The target is a DUF4258 domain-containing protein from Paenibacillaceae; the name marks a family defined by sequence, with function unassigned. The site is a mixed surface. Ile16, Leu17, Phe19, Val20, Met45 and Leu48 offer grease on two helices, with Ile53, Ile65 and Leu82 on neighbouring strands. Charges surround it: Glu12 and Asp21 are acidic, Arg13 and Arg41 basic. Exposed backbone at Gly22 to Phe24 and near Gly51 also asks for hydrogen-bonding partners. A binder has to cover the grease without leaving the charges and polar groups unanswered.

Target sequence: MRKDGVSINQLEREAILKFVDGNFTFTQECLSGMLKQGLSRANVMESLANGDIAEYVLDGNKNRILVKSRMKFHGRSVLVTLQLKSREIIVTQFEDSYAPPIDSGSKIDILKNLKKYA

The binder is a 94-residue minibinder with three helices. Helices 1 and 3 supply most of the starting contacts, and helix 2 lies toward the target's C-terminal end.

Starting binder sequence: SLEELEEGIELILPGMLMLRRYIERFLAREKKEGEERREEMKELLKRVDALIERIFRVLDAGIKDEEKLRRILKDIRRQAREHLERSIEIEERQ

Structure prediction before any mutation:
């Protein structure tokens, strides 16, 4: 039984722990896509560190966190997908005119939605 | 393996910056209670900032000694985990 009174978003805590333990990796597919898009590892790290959670995808053991950059790179925002189970980083760029919802409060709402499925 | 060690150190940085943002959100909340918890979080923020500065220094140094870099990664990882655990401990006290 997990503790439900923790104010750190449980998913954010899991992501922090995985970063600390080195449980996220850049796959060769990710690195190739970044090269084609003109993105560096530093650009992805900035996006993860200073971005906003755009979406959480609840899919059993395939939970993902989508982080949208606050900075633009080559005129586009960066969307970084953290696949928690596989520990993979996937990077996609998109134009702001096509931006998904940005909701700083979504971290709290994501936690509430997770409890609906538990 | 040198590349893997550098990636490991690089990936701790986003983790610490996310923790830093969490602590800042905690401190920005308007609360009459929890003055002790706020002070403990302020102390933790200083330690998180110090670790972030250390990470930047290590990455900027361009260390090529694999054994030295492995020891540094191990130490940074230990400190980062302690800071995360400390933040949880402070939060759960209420």
């Amino acid at each position: 039984m997990r503790k439900d009174g923790v104010s750190i978003n449980q998913l954010e805590r899991e992501a922090i722990l995985k970063f600390v333990d080195g449980n996220f990796t850049f796959t060769q597919e990710c690195l190739s896509g970044m090269l084609k898009q003109g993105l560096s590892r530093a650009n992805v790290m900035e996006s993860l560190a200073n971005g906003d959670i755009a979406e959480y995808v609840l899919d059993g053991n395939k939970n993902r966190i989508l982080v949208k950059s606050r900075m633009k790179f080559h005129g586009r925002s960066v969307l970084v997908t953290l696949q928690l189970k596989s520990r993979e980083i996937i990077v996609t760029q998109f134009e702001d005119s096509y931006a998904p919802p940005i909701d700083s409060g979504s971290k709290i709402d994501i936690l509430k939605n997770l409890k609906k499925y538990a | 393996s040198l590349e893997e060690l550098e990636e490991g150190i690089e990936l701790i940085l986003p983790g610490m910056l996310m923790l830093r943002r969490y602590i800042e959100r905690f401190l920005a909340r308007e609360k009459k209670e929890g003055e002790e918890r706020r002070e403990e979080m302020k102390e933790l923020l200083k330690r998180v900032d110090a670790l972030i500065e250390r990470i930047f220094r290590v990455l900027d140094a361009g260390i090529k000694d694999e054994e030295k870099l492995r020891r540094i990664l191990k130490d940074i990882r230990r400190q980062a985990r302690e800071h995360l655990e400390r933040s949880i401990e402070i939060e759960e006290r209420q």

Everything below, structures and outcomes alike, is computed by a structure prediction model; no experiment has confirmed any of it.

Trial 1 makes three edits: serine in place of Leu19 and glutamine in place of Tyr22, both on helix 1, and phenylalanine in place of Leu84 on helix 3. Leu19 only grazes the target's Ile16, Tyr22 lies against Ile8, and Leu84 covers Ile16 and Leu17. Next to the working design, the triple variant is predicted to bind the target far worse, so the starting binder stands. The model finds no reliable placement for the new side chains. Two of the edits trade grease for polarity, which probably hurts beside a nonpolar patch, but the three effects can't be separated.

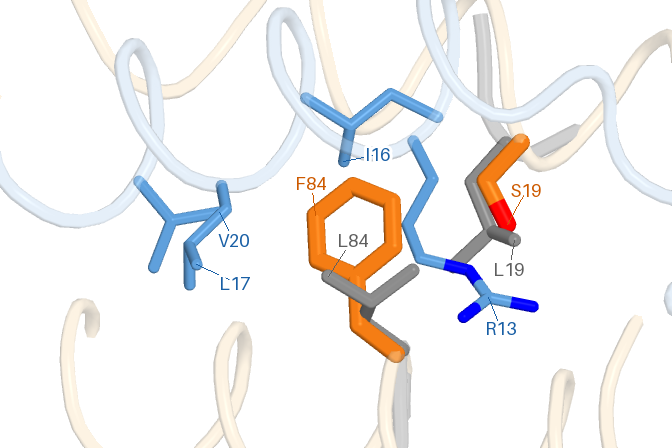
Close-up of phenylalanine in place of Leu84 and serine in place of Leu19, with old side chains gray, new ones orange, and the target's Arg13, Ile16, Leu17 and Val20 blue; the variant is laid onto the earlier design's pose. Only one of the repeated predictions is pictured each time, with dashes for its possible hydrogen bonds; some don't hold up in repeat predictions, and the text doesn't count them.

Trial 2 puts glutamine in place of Leu11 on helix 1, where the leucine sits against the target's Phe19 and Met45. On its own, this edit appears detrimental to predicted binding, and the working design is unchanged. Gln11 turns to Gly22 and hydrogen-bonds to the backbone of Phe24, while Glu7 loses its salt bridge with Arg41. The new polar contact probably doesn't repay the lost greasy ones.

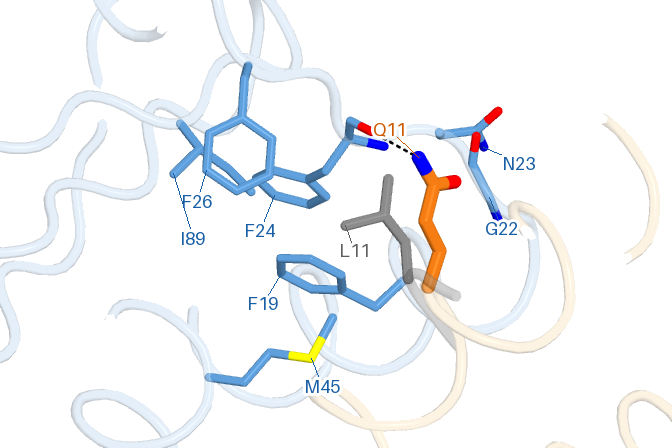
Close-up of glutamine in place of Leu11, with the target's Phe19, Gly22, Asn23, Phe24, Phe26, Met45 and Ile89.

Trial 3 moves to helix 2, with isoleucine in place of Phe56, a residue that has no steady contact with the target. Model output for this edit: essentially unaltered binding to the target, and the working design stays. Ile56 does settle against the target's Ile108 and Ile110. Contact gained this far from the main patch seems to add little.

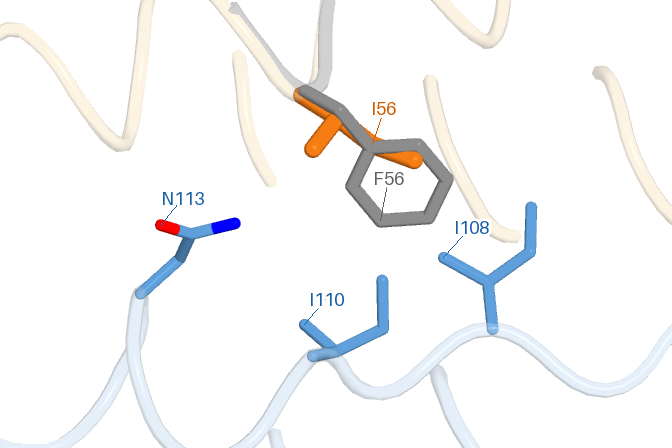
Close-up of isoleucine in place of Phe56, with the target's Ile108, Ile110 and Asn113; the old binder is laid onto the new pose.

Trial 4 combines tyrosine in place of Met16 and lysine in place of Arg25, both on helix 1, with valine in place of Ile88 on helix 3. Met16 lightly brushes the target's Ile16 and Val20, Arg25 forms a salt bridge with Glu12, and Ile88 rests on Arg13. The predicted outcome of the three edits is a strongly destabilized complex, and the working design is kept. No trustworthy pose shows where the new residues go. Lysine could still pair with Glu12, so loss of charge isn't an obvious explanation; the bulk of Tyr16 may be one, though the trial can't isolate it.

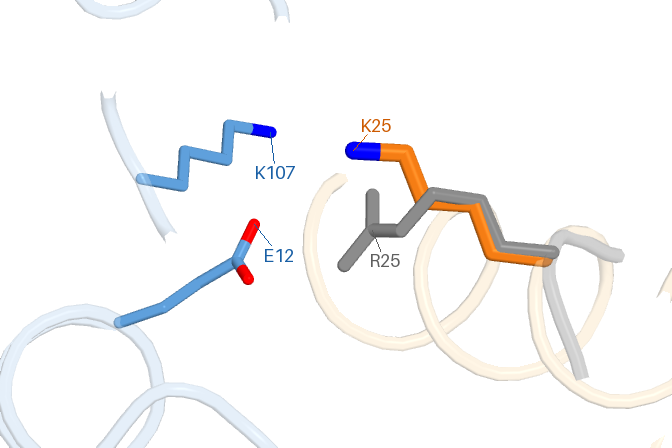
Close-up of lysine in place of Arg25, with the target's Glu12 and Lys107; the variant is laid onto the earlier design's pose.

Trial 5 places lysine at two helix 1 positions, in place of Gly15 and of Arg21. Gly15 comes close to the target's Ile16 and Phe19 without really engaging them. Arg21 hydrogen-bonds to the backbone of Gly51 and pairs with Asp52, despite the like charge of Arg70 nearby. With both lysines evaluated, this binder is predicted to bind much more weakly than the working design, which remains in place. The new contacts can't be read with confidence. Lys15 probably brings length and charge to a spot beside grease that had held no side chain at all.

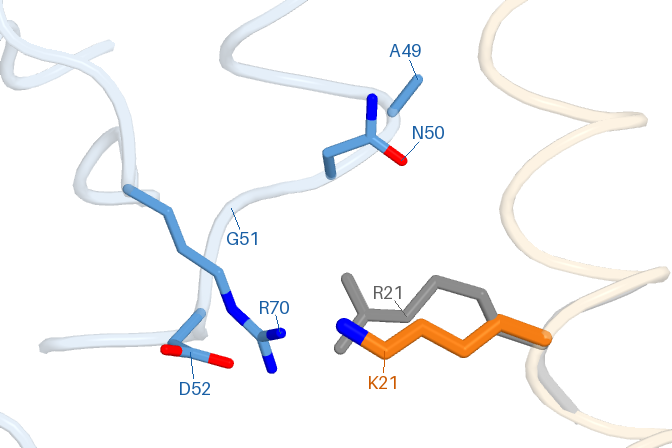
Close-up of lysine in place of Arg21, with the target's Ala49, Asn50, Gly51, Asp52 and Arg70; the variant is laid onto the earlier design's pose.

Trial 6 puts arginine in place of Glu7 and tyrosine in place of Arg21 on helix 1, and arginine in place of Ala80 on helix 3. Glu7 has a salt bridge with the target's Arg41, Arg21 holds the Gly51 backbone and Asp52, and Ala80 sits on Val20. Next to the working design, this variant is expected to bind the target far worse, and it is not carried forward. Again the model commits to no clear arrangement. An arginine at position 7 would face the like charge of Arg41, a plausible part of the loss, though any of the three could contribute.

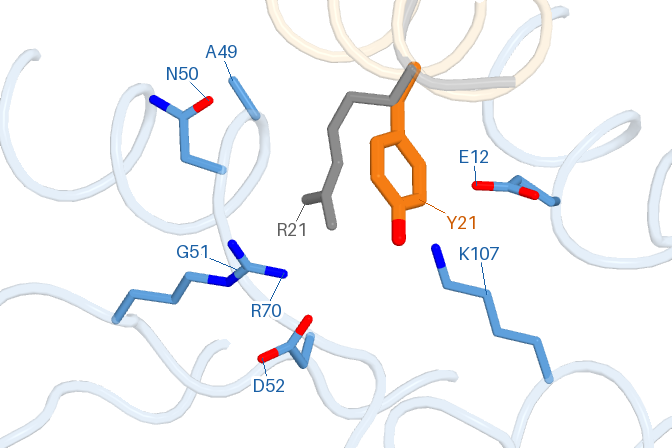
Close-up of tyrosine in place of Arg21, with the target's Glu12, Ala49, Asn50, Gly51, Asp52, Arg70 and Lys107; the variant is laid onto the earlier design's pose.

Trial 7 is a single edit in the middle of helix 1: phenylalanine in place of Met18, which touches the target's Glu12, Ala15, Ile16 and Phe19. The edit appears beneficial to predicted binding, by a plain margin, and the variant becomes the working design. Phe18 keeps Ala15 and Ile16 and adds Ile65 and Leu82 on the strands. The larger aromatic ring probably fills this greasy pocket better than methionine does.

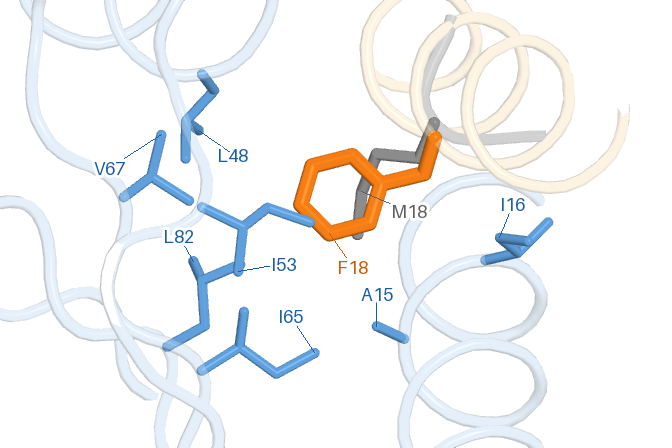
Close-up of phenylalanine in place of Met18, with the target's Ala15, Ile16, Leu48, Ile53, Ile65, Val67 and Leu82; the old binder is laid onto the new pose.

Trial 8 puts proline in place of Leu17 on helix 1 and isoleucine in place of Leu84 on helix 3. Leu17 now contacts the target's Ala49, Ile108 and Ile110; Leu84 covers Arg13, Ile16 and Leu17. Model output for the pair: severely impaired binding to the target, so the Phe18 design continues. The whole pose shifts, with Pro17 against Tyr56 and Ile84 against Leu114 and Lys115. Proline tends to disrupt a helix, which may contribute, but the two edits arrive together.

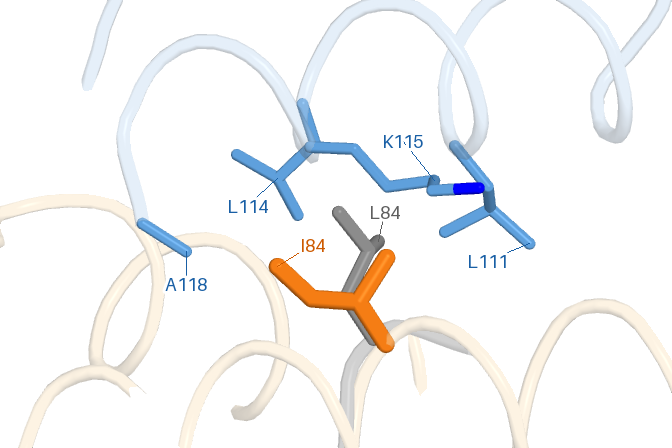
Close-up of isoleucine in place of Leu84, with the target's Leu111, Leu114, Lys115 and Ala118; the old binder is laid onto the new pose.

Trial 9 puts isoleucine in place of Arg25 on helix 1 and serine in place of Ala80 on helix 3. Arg25 holds the salt bridge with the target's Glu12, and Ala80 lies on Val20. The predicted outcome of the two edits is a greatly destabilized complex, and the working design holds. The model settles on no dependable pose. Isoleucine has no charge to offer Glu12, which is a likely contributor.

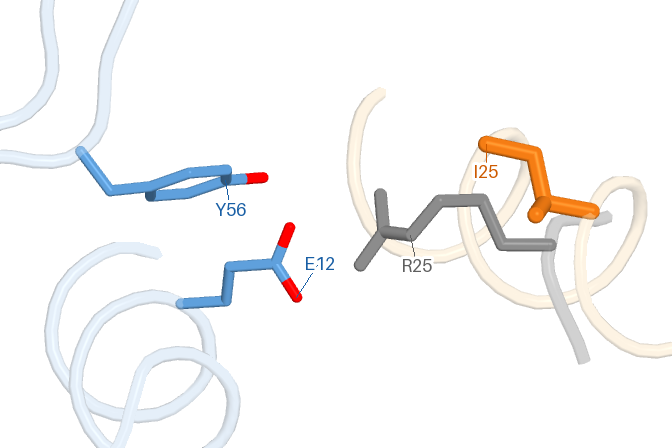
Close-up of isoleucine in place of Arg25, with the target's Glu12 and Tyr56; the variant is laid onto the earlier design's pose.

Trial 10 returns to helix 2, with glutamine in place of Leu59, which rests on the target's Leu114. Once evaluated, this binder is predicted to bind about as strongly as the working design, which is retained. Gln59 makes no steady contact, while Glu10 gains Met45 and Leu13 gains Ile110. The Leu114 contact is probably peripheral, since losing it costs so little.

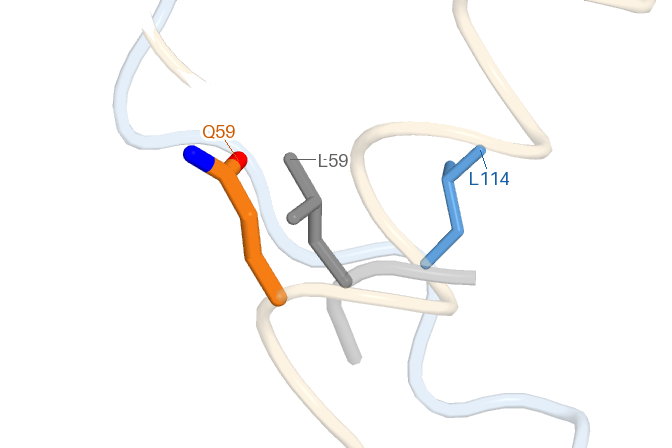
Close-up of glutamine in place of Leu59, with the target's Leu114.

Trial 11 spans all three helices: tryptophan in place of Met16, glutamine in place of Asp60 and aspartate in place of Glu92. Met16 just grazes the target's Ile16 and Val20, Asp60 touches Lys115, and Glu92 forms a salt bridge with Arg13. Next to the working design, the combination is modelled to bind the target far worse, and it is dropped. Asp92 keeps the salt bridge, Trp16 finds no steady partner, and Gln60 has only slight contact with Lys115. Pro14 even gains Leu48, and Tyr22 gains Arg13. These contacts don't account for so large a loss, though a bulky Trp16 may fit poorly.

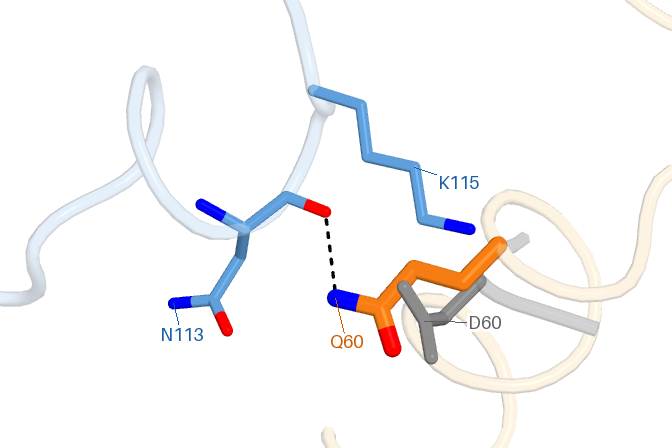
Close-up of glutamine in place of Asp60, with the target's Asn113 and Lys115.

Trial 12 changes three charged residues: arginine in place of Glu10 and aspartate in place of Arg25 on helix 1, and methionine in place of Arg81 on helix 3. Glu10 lies at the margin, near the target's Met45, Lys116 and Tyr117. Arg25 pairs with Glu12, and Arg81 with Asp21. The triple edit appears strongly detrimental to predicted binding, leaving the working design as it was. No confident contacts emerge. Asp25 would set like charge against Glu12, a probable part of the damage.

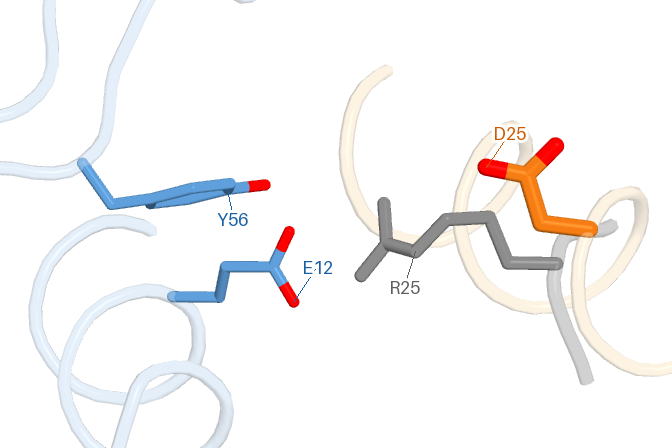
Close-up of aspartate in place of Arg25, with the target's Glu12 and Tyr56; the variant is laid onto the earlier design's pose.

Trial 13 puts isoleucine in place of Leu59 on helix 2, where the leucine rests on the target's Leu114. Model output for this edit: binding to the target about unaltered, with no change of working design. The contact with Leu114 gives way to a hydrogen bond from the backbone of residue 59 to Lys116. As with Gln59, the position seems to tolerate change because little depends on it.

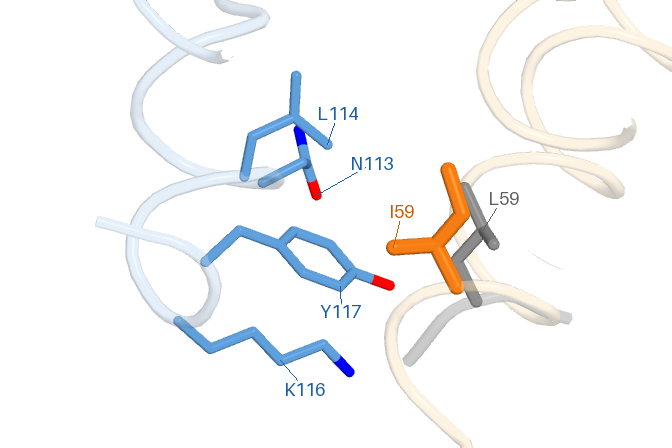
Close-up of isoleucine in place of Leu59, with the target's Asn113, Leu114, Lys116 and Tyr117.

Trial 14 puts valine in place of Gly15 and methionine in place of Phe18, both on helix 1. Gly15 skims the target's Ile16 and Phe19; Phe18 fills the pocket formed by Ala15, Ile16, Ile65 and Leu82. The predicted outcome of the pair is a heavily destabilized complex, and the working design keeps its place. The binder takes up a different pose, with Val15 on Leu114 and Tyr117, and Met18 on Tyr56, Leu58, Asn63 and Leu114. Methionine was workable here in the starting binder, so the added bulk of Val15 is a reasonable suspect, though not an isolated one.

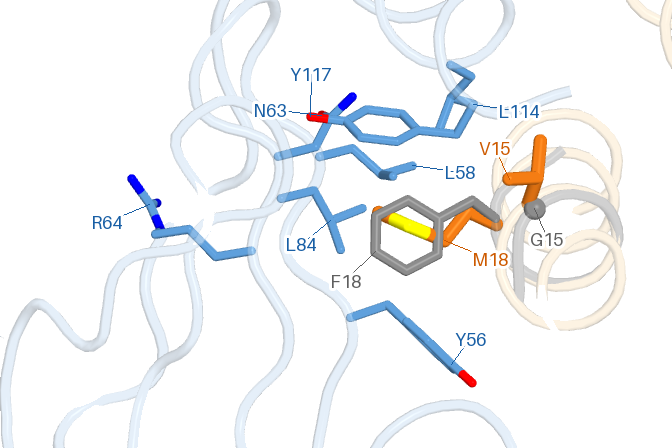
Close-up of methionine in place of Phe18 and valine in place of Gly15, with the target's Tyr56, Leu58, Asn63, Arg64, Leu84, Leu114 and Tyr117; the old binder is laid onto the new pose.

Trial 15 puts histidine in place of Phe18 and tryptophan in place of Tyr22, one helical turn apart on helix 1. Phe18 occupies the greasy pocket, and Tyr22 rests on the target's Asn9. With both edits evaluated, this binder is expected to bind far more weakly than the working design, which stays. The model offers no reliable view of the new side chains. Histidine is more polar than phenylalanine and probably suits the nonpolar pocket less well, but Trp22 may matter too.

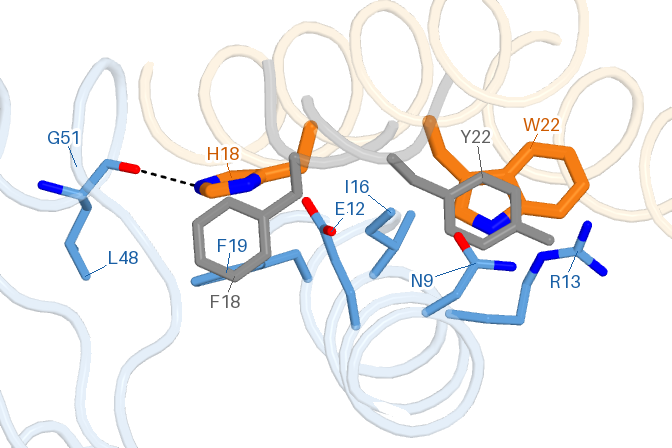
Close-up of histidine in place of Phe18 and tryptophan in place of Tyr22, with the target's Asn9, Glu12, Arg13, Ile16, Phe19, Leu48 and Gly51.

Trial 16 pairs glutamine in place of Leu11 with valine in place of Pro14, on helix 1. Both old residues lie on the target's Phe19 and Met45. Next to the working design, the paired variant is predicted to bind the target better, by a plain margin, and it becomes the new working design. Gln11 now keeps Phe19, touches Gly22 and hydrogen-bonds to the backbone of Asn23 and Phe24; Val14 covers Phe19, Leu48 and Ala49. Glutamine alone did worse in the starting binder, so it earns no separate credit. Valine, which lets the helix backbone hydrogen-bond where proline can't, may help, but it is untested alone.

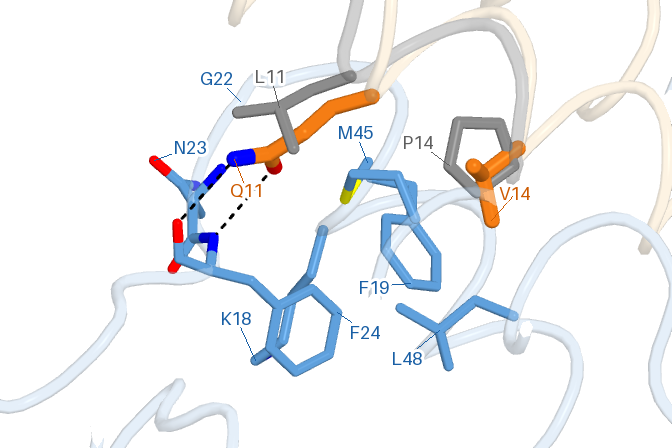
Close-up of glutamine in place of Leu11 and valine in place of Pro14, with the target's Lys18, Phe19, Gly22, Asn23, Phe24, Met45 and Leu48.

Trial 17 puts leucine in place of Tyr22 and tyrosine in place of Arg25 on helix 1, and tyrosine in place of Arg77 on helix 3. Tyr22 touches the target's Asn9 and Glu12 and hydrogen-bonds to Arg13. Arg25 pairs with Glu12, and Arg77 hydrogen-bonds to the backbone of Val20 while lying on Val20 and Asp21. The three edits together appear highly detrimental to predicted binding, and the working design is untouched. Leu22 keeps only Glu12 and Tyr25 has no steady contact, while Tyr77 stays on Val20 and Asp21 with a hydrogen bond to Asp21. Losing the charge pair with Glu12 is a likely contributor.

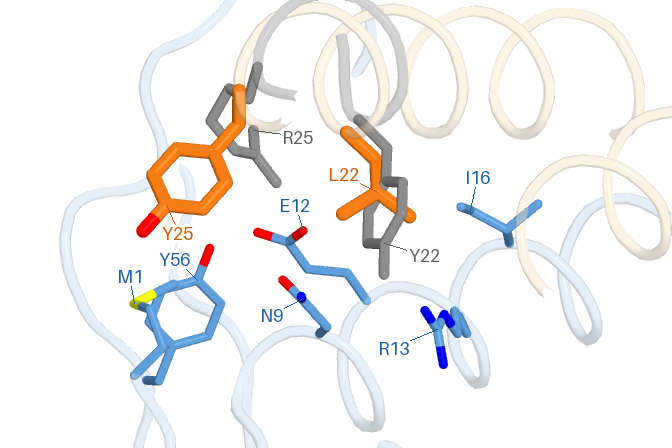
Close-up of leucine in place of Tyr22 and tyrosine in place of Arg25, with the target's Met1, Asn9, Glu12, Arg13, Ile16 and Tyr56.

Trial 18 puts histidine in place of Leu17 on helix 1, glutamate in place of Asp60 on helix 2 and aspartate in place of Glu92 on helix 3. Leu17 touches the target's Ala49 and Leu114, Asp60 only skirts Leu111, and Glu92 pairs with Arg13. Model output for the trio: plainly improved binding to the target, and this variant becomes the working design. His17 keeps Ala49 but gives up Leu114, Glu60 has no steady contact, and Asp92 preserves the salt bridge. Elsewhere, Gln11 gains Phe24, Val14 gains Met45 and Phe18 gains Leu48. The contacts don't reveal which edit is responsible.

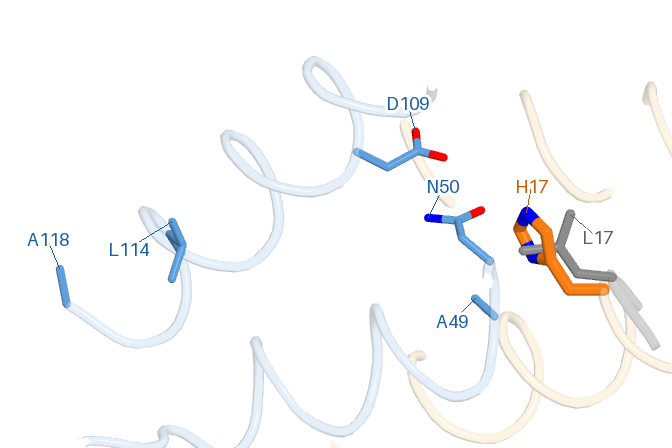
Close-up of histidine in place of Leu17, with the target's Ala49, Asn50, Asp109, Leu114 and Ala118.

Trial 19 puts proline in place of Glu7 on helix 1 and glycine in place of Ala80 on helix 3. Glu7 lies against the target's Arg41 and forms a salt bridge with it; Ala80 sits on Val20. The predicted outcome of the two edits is a complex left about as stable as before, and the working design is not replaced. Pro7 still touches Arg41 but without the salt bridge, and Gly80 has only a faint contact with Val20. The Arg41 pair is probably worth little on its own, unless one edit masks the other.

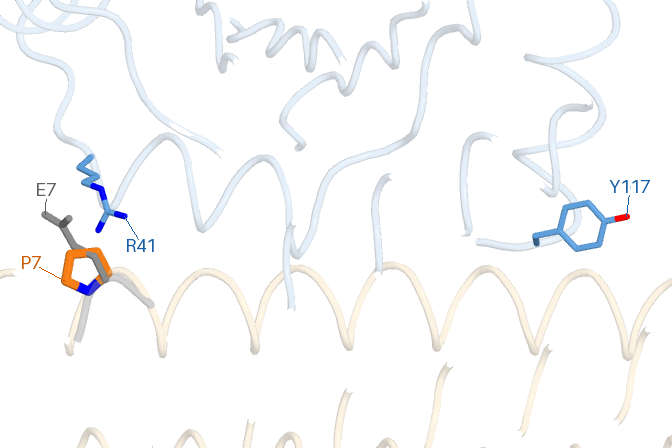
Close-up of proline in place of Glu7, with the target's Arg41 and Tyr117.

The best design overall is the one from trial 18, predicted to bind far better than the starting binder. It carries Gln11, Val14, His17, Phe18, Glu60 and Asp92.

Final binder sequence: SLEELEEGIEQILVGMHFLRRYIERFLAREKKEGEERREEMKELLKRVDALIERIFRVLEAGIKDEEKLRRILKDIRRQAREHLERSIEIEDRQ

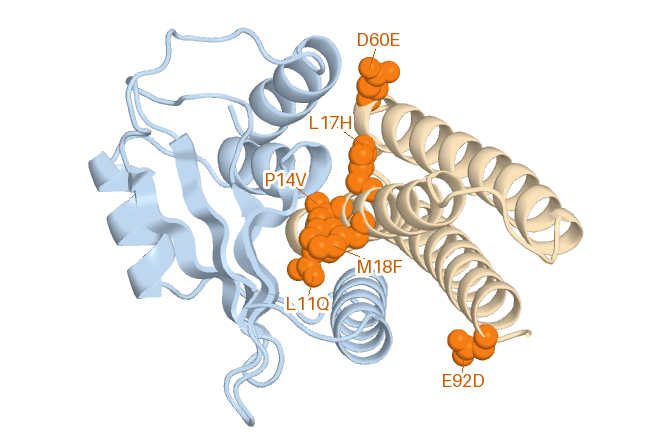
The whole final complex, with the target pale blue, the binder pale orange, and the side chains that differ from the start shown as orange spheres.

What the predictions favor is a greasy centre on helix 1, framed by well-matched polar and charged residues. Position 18 wants a large aromatic: phenylalanine in place of methionine is the clearest single gain, and it reaches Ile16, Phe19, Leu48, Ile53 and Leu82 in the final model. Position 14 suits a compact greasy residue such as valine, and position 11 can be a glutamine that reaches the Asn23 and Phe24 backbone, though that benefit is seen only with Val14 and Phe18 present.

Around this centre, arginine is the safe choice at position 25, facing Glu12, and at position 21, facing the backbone from Leu48 to Gly51. Every replacement tried at either position, lysine included, accompanies a large predicted loss, always alongside other edits. Arg77 and Arg81 near Val20 and Asp21, Tyr22 beside Asn9 and Arg13, and Leu84 over Ile16 and Leu17 deserve the same caution. Position 92 needs an acid for Arg13, and aspartate keeps that pair.

The predictions advise against bulk at positions 15 and 16, and against proline at 17, where histidine is accepted, though none of these was tested alone. Position 80 favors something small: glycine passes, while arginine and serine appear only in failing combinations. Helix 2 is the freer region, since positions 56 and 59 change with little predicted effect, and effort is better spent on the faces of helices 1 and 3.